The target is the N-terminal domain of a bacterial DsbD-type thiol:disulfide interchange protein. Its binding site is made mostly of loops, where hydrophobic side chains and prolines lie among aspartates and lysines.

The target sequence: MKQVFFSLALLITVATAQAQAANPVSWAFSSKKISGNVYEVKMTATMQNGWHLYAQTQPKDAIAIPTTFEFAKNPLVQYDGKVKETGKLEKFVDNDLGVSANQYSKQVVFTQKVVLKGKAASNVSGNVTYQTCDDKKCLPPKTVSFNVALK

The starting design, a helical minibinder of 93 residues: NEAMEGLSPEEREEYERLFRERMREMKEYLERLEREGRETGNKTLLKVVEYHRFYAEEIEELGPAELEDLIWLFIRLEKYVELIRRRAREAAQ

A model of the two together, with the target as the first chain:
Amino acid sequence: MKQVFFSLALLITVATAQAQAANPVSWAFSSKKISGNVYEVKMTATMQNGWHLYAQTQPKDAIAIPTTFEFAKNPLVQYDGKVKETGKLEKFVDNDLGVSANQYSKQVVFTQKVVLKGKAASNVSGNVTYQTCDDKKCLPPKTVSFNVALK
Amino acid sequence: NEAMEGLSPEEREEYERLFRERMREMKEYLERLEREGRETGNKTLLKVVEYHRFYAEEIEELGPAELEDLIWLFIRLEKYVELIRRRAREAAQ
Repeated sequence: MKQVFFSLALLITVATAQAQAANPVSWAFSSKKISGNVYEVKMTATMQNGWHLYAQTQPKDAIAIPTTFEFAKNPLVQYDGKVKETGKLEKFVDNDLGVSANQYSKQVVFTQKVVLKGKAASNVSGNVTYQTCDDKKCLPPKTVSFNVALK
Repeated sequence: NEAMEGLSPEEREEYERLFRERMREMKEYLERLEREGRETGNKTLLKVVEYHRFYAEEIEELGPAELEDLIWLFIRLEKYVELIRRRAREAAQ
């Protein structure tokens, strides 16, 4: 029995590597005061090299699942306008499959302007649902919850 | 793998059974779609089958913990097939 330990260690290493490869997108959430009672909630996605995140708006007949935000109702908070995107927009076209997509590589920043009613401190919470793909495969859509203090 | 952690032996057996059943259904569906593509001369459908068969085989090698990936692969395949069939109907009008 030459290497029972060796075989077990190899299995653990493989499992760990697969778990890391299955989560190529990380999110960061923050806020900043713009003026008075107006804040900007910042939701930043960072993708590992080779992976893409899809924009909120997609061309007709897109198969890509768009990134969507859901904000929890908060009587102390007024949401002002739509979530804006900042990043290098890529208009991907697959002529063989007859589909196209609007996507980002490396990083994209989503921002939501909010107005805090009154003087009490408050938070913005919600979730983002997104799908990420590389050149070969797409992972299942994931939902990430956030809770950001307005400060 | 996290997908199967904490499952009882009975729950693990059911999870593995579902994976085998979904994989069989995926392979049978890909075979039917391939026949349709060859019979109708639909090269886009044949390409879609080729891509999804490749990913299904990768998922099969990784094993039952990848059941959710298999389900989403099937959902994506259905979206492509619906799009291709709709475009074929529109072109025939």

At the outset, the binder's third helix supplies most of the interface, reaching target D61, I63, L97 to V99, P140 and P141. Its second helix meets target L97, K136 and K137. Each design below makes one substitution in the baseline, the best binder so far. All structures and effects on binding are computed, not measured, and may be mistaken.

## Glutamate at 62

What does L62E do in the second helix? Predicted affinity holds about level. The leucine has no steady target contact, while the glutamate hydrogen-bonds to target Q18 in a shifted pose. That bond brings no evident benefit, and L62 stays.

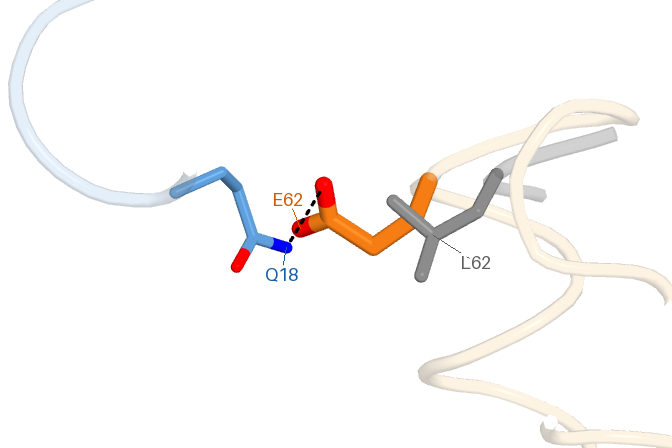
L62E near target Q18, with the old side chain in gray, the new one in orange and target residues in blue. Here and below, any dashes link polar atoms that lie close in one sampled model; the text goes by what most predictions agree on, which may be fewer bonds.

## Asparagine at 54

How does F54N, in the same helix, fare? It gives a predicted gain and joins the baseline. The pose shifts, but neither the aromatic ring nor the small amide touches the target consistently, so direct contacts do not explain the result.

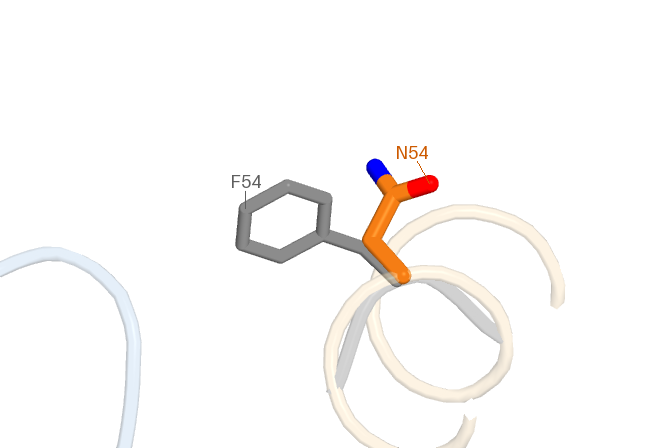
F54N, with the old binder laid onto the new pose and no target residue near enough to draw.

## Phenylalanine at 18

Does L18F in the first helix make a difference? Predicted binding is essentially unchanged. Neither side chain holds a target contact, although binder W72 reaches target I65 as the pose shifts. The baseline keeps L18.

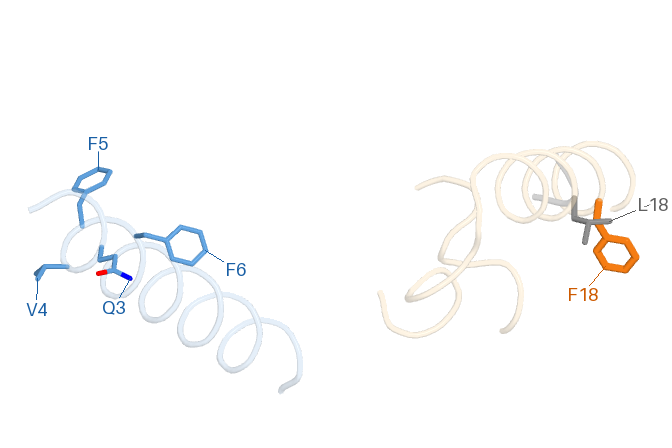
L18F with target Q3, V4, F5 and F6.

## Glutamate at 12

What about reversing a first-helix charge with R12E? The design is expected to bind about as well as the baseline. The pose moves, but neither charge finds a lasting partner on the target, and R12 remains.

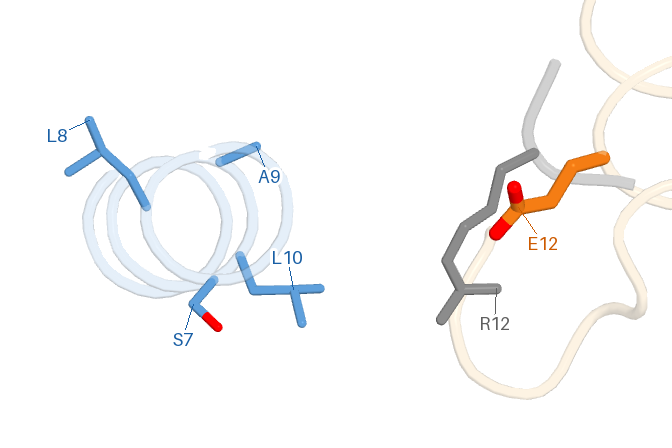
R12E with target S7, L8, A9 and L10.

## Leucine at 15

Does removing a first-helix ring with Y15L matter? There is no clear predicted gain or loss. Again the pose shifts without either residue steadily engaging the target, so the substitution is set aside.

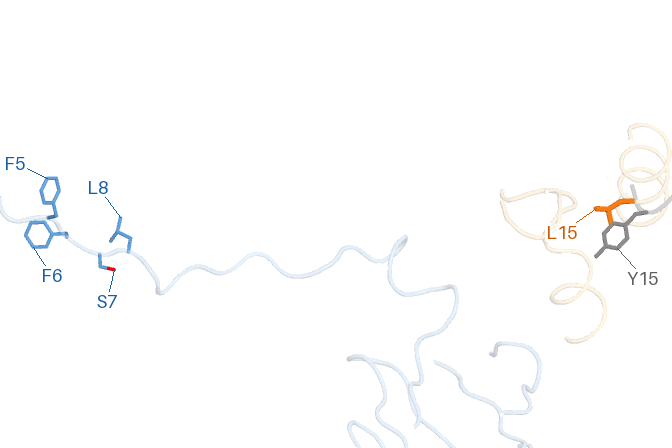
Y15L with target F5, F6, S7 and L8.

## Asparagine at 69

What happens when D69N removes a charge from the third helix? Predicted affinity rises, making this the new baseline. Both residues rest against target P140, though the pose shifts. A small side chain that is polar but neutral may sit more comfortably beside the nonpolar proline ring.

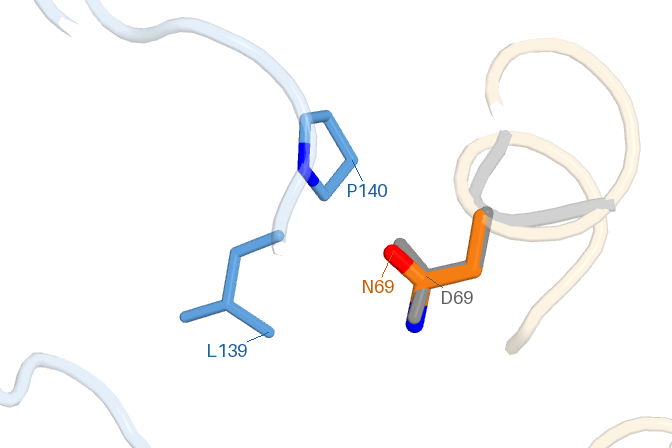
D69N with target L139 and P140.

## Alanine at 72

How does the third helix respond to W72A? The result is a large predicted loss. Tryptophan covers target I65, P140 and P141, whereas alanine reaches L139 and P140. The binder shifts and makes some new contacts, but its Y51 loses target K136 and its E58 loses a salt bridge to target K137. A methyl group probably cannot replace a broad ring against the prolines, and W72 stays.

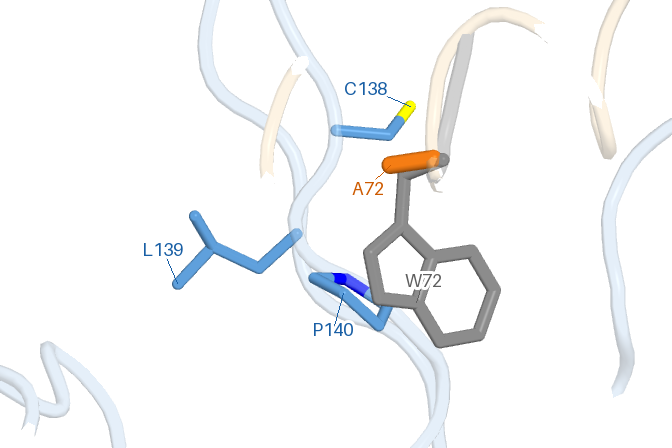
W72A with target C138, L139 and P140, the old binder laid onto the new pose.

## Lysine at 80

What follows from Y80K, further along that helix? This is a far poorer predicted binder. Tyrosine lies against target I63, L97 and V99. In a shifted pose, lysine keeps I63 and L97 and forms a salt bridge with target D94, but loses V99. The hydrophobic patch seems to need the ring more than a charge pair, so Y80 is kept.

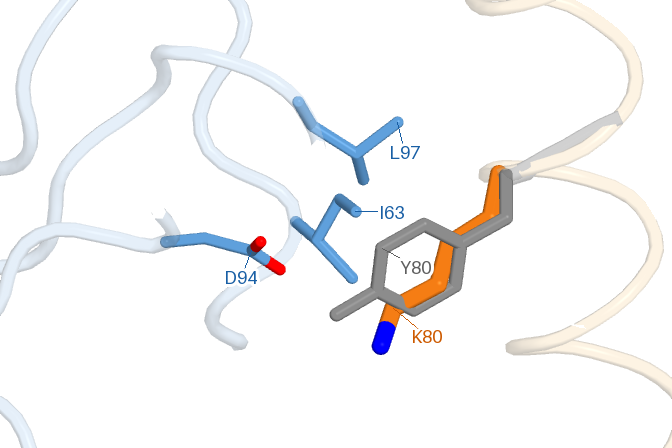
Y80K with target I63, D94 and L97, the old binder laid onto the new pose.

## Valine at 69

Where does N69V take the design? Predicted affinity falls. Asparagine sits against target P140, while valine only grazes C138, L139 and P140, and binder Y51 stops packing against target K136. The branched, nonpolar side chain may fit this spot less well. N69 remains.

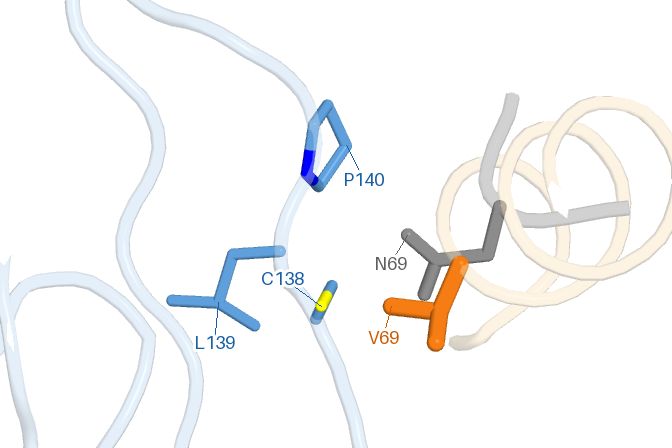
N69V with target C138, L139 and P140.

## Glutamate at 83

What is the effect of L83E in the third helix? The design is expected to be a much weaker binder and is dropped. Leucine lies against target D61, so glutamate would plausibly bring like charges together. The variant cannot be placed reliably on the target, leaving its contacts unknown.

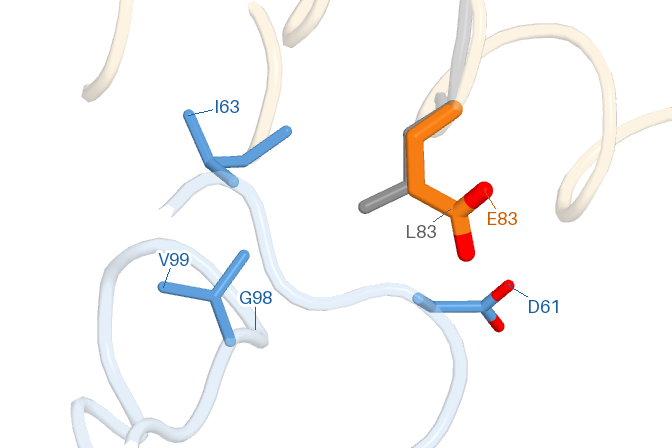
L83E laid onto the earlier design's pose, with target D61, I63, G98 and V99.

## Methionine at 76

How does R76M, in the middle of the third helix, turn out? It is a better predicted binder and becomes the baseline. Arginine touches target I63 and C138, and methionine touches I63 and Q131. Binder L83 also gains target I63, while binder Y51 gains target L97 but loses its hydrogen bond to the K136 backbone. A flexible, uncharged chain likely suits these fairly nonpolar surroundings.

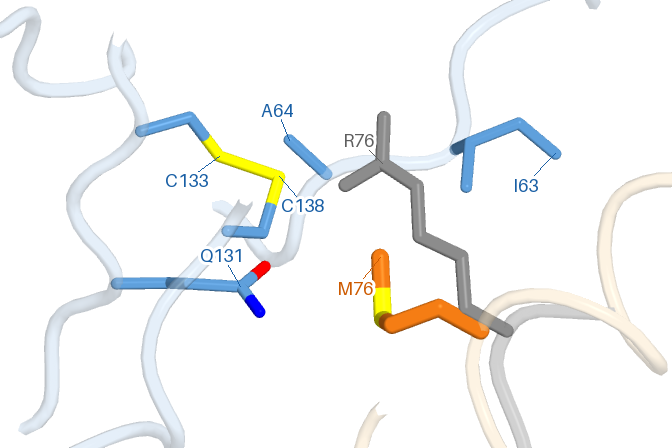
R76M with target I63, A64, Q131, C133 and C138.

## Lysine at 87

What comes of R87K, which keeps a positive charge late in the third helix? Predicted affinity falls sharply, so R87 stays. Both residues form a salt bridge with target D61, but only arginine hydrogen-bonds to the backbone of target G98. Binder V48 also loses target L97, and binder R86 comes near the like-charged target K60. Arginine's forked tip seems better able to hold an acid and a backbone together.

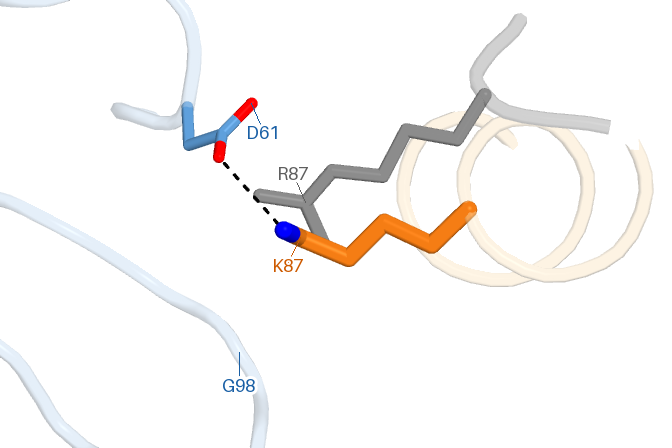
R87K with target D61 and G98.

## Tryptophan at 69

And N69W, with its much bigger side chain? It brings a large predicted loss and is discarded. Tryptophan keeps target P140, adds K137 and hydrogen-bonds to the C138 backbone, and binder Y55 gains backbone bonds nearby. However, binder V48, Y51 and M76 lose their packing against target L97, K136 and Q131, respectively. The bulk may improve the local fit at the expense of the wider interface.

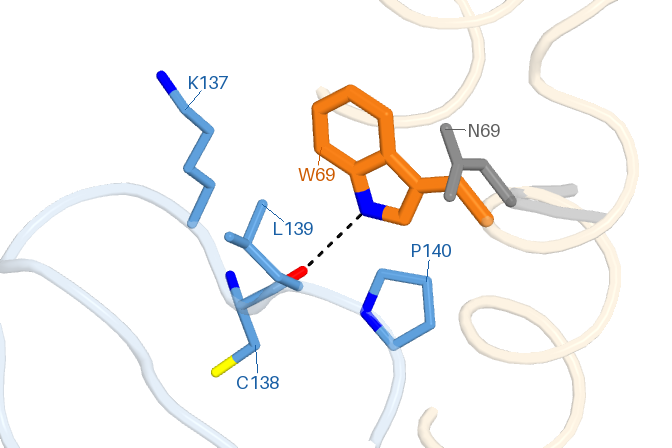
N69W with target K137, C138, L139 and P140.

## Leucine at 66

Does E66L, in the loop before the third helix, change anything? The design is expected to be a stronger binder and takes over as the baseline. Neither residue has a steady target contact, so the interface offers no explanation. An effect on the binder's own loop is one possibility.

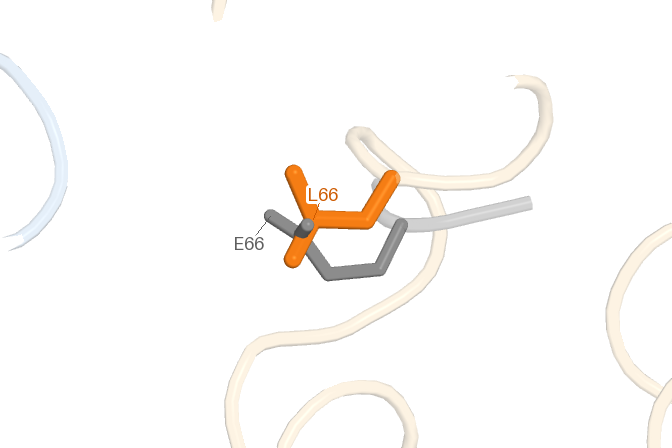
E66L, with no target residue near enough to draw.

## Arginine at 55

How does Y55R play out in the second helix? It makes a poorer predicted binder, and Y55 is retained. Tyrosine leans on target K137. Arginine touches both K136 and K137, but puts its positive charge close to K136. Among other changes, binder Y51 loses its backbone hydrogen bond to target K137, and binder E58 its salt bridge there. Repulsion from this lysine-bearing loop is a likely cause.

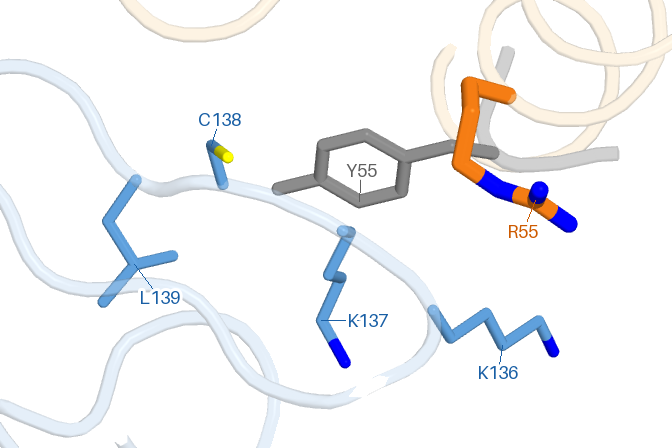
Y55R with target K136, K137, C138 and L139.

## Lysine at 44

What does T44K do early in the second helix? Predicted affinity drops steeply, and T44 stays. Threonine nestles against target L97, while lysine instead hydrogen-bonds to the backbone of target N95. The pose shifts, and binder Y51 and E58 lose their polar links to target K137. A compact residue here may help keep the whole helix seated.

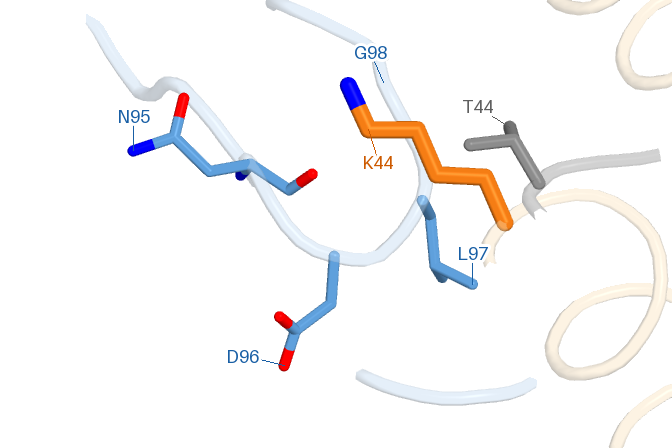
T44K with target N95, D96, L97 and G98.

## Glutamate at 62 revisited

Does L62E behave differently in the current baseline? Once more, predicted affinity hardly moves. Leucine only brushes target Q18, and this time glutamate makes no lasting contact. The substitution is not carried forward.

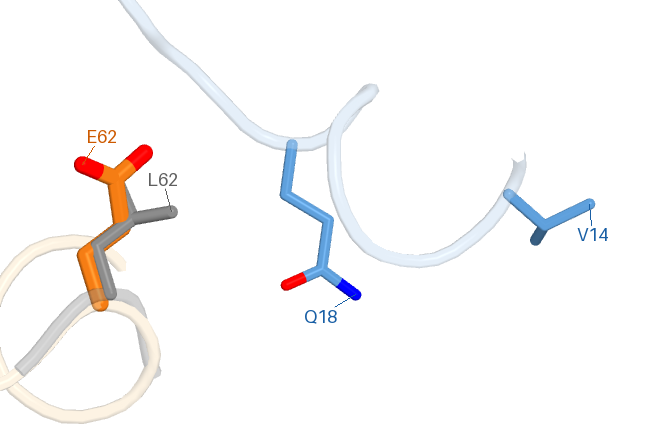
L62E with target V14 and Q18.

## What this target wants

The best design carries F54N/E66L/D69N/R76M. It is a far better predicted binder than the start, with a confidently modelled interface.

Its sequence: NEAMEGLSPEEREEYERLFRERMREMKEYLERLEREGRETGNKTLLKVVEYHRNYAEEIEELGPALLENLIWLFIMLEKYVELIRRRAREAAQ

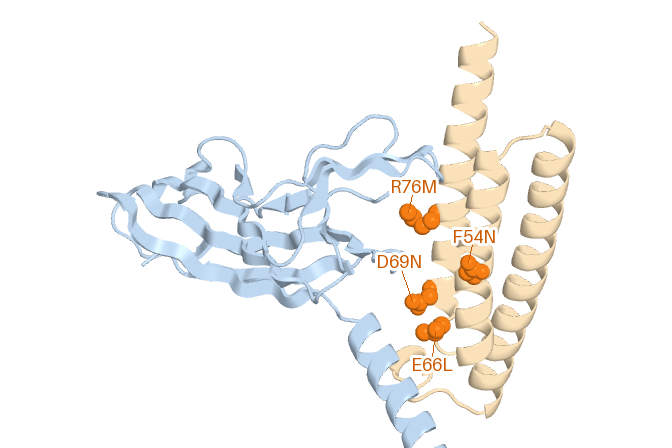
The final complex, with the target in pale blue, the binder in pale orange and side chains that differ from the start as orange spheres.

The predictions favor a largely hydrophobic face on the binder's third helix: a broad ring at W72 over target I65, P140 and P141, flexible M76 and nonpolar L83 against target I63, and aromatic Y80 across target I63, L97 and V99. Polar residues flank that face, with a small neutral amide at binder position 69 beside target P140 and an arginine at 87 linking target D61 and G98.

On the second helix, they favor compact T44 against target L97 and uncharged Y55 against target K137. In the final model, binder V48 and Y51 add packing, while binder K47 and E58 pair with target D96 and K137.

The predictions argue against shrinking binder W72, swapping its R87 for lysine, placing valine or tryptophan at 69, or introducing a positive residue at 44, 55 or 80 or an acid at 83. A new hydrogen bond or salt bridge is no guarantee of a predicted gain, especially when existing packing is lost. Positions without direct contacts can matter too, as binder N54 and L66 suggest, though the first-helix substitutions tried here make little predicted difference.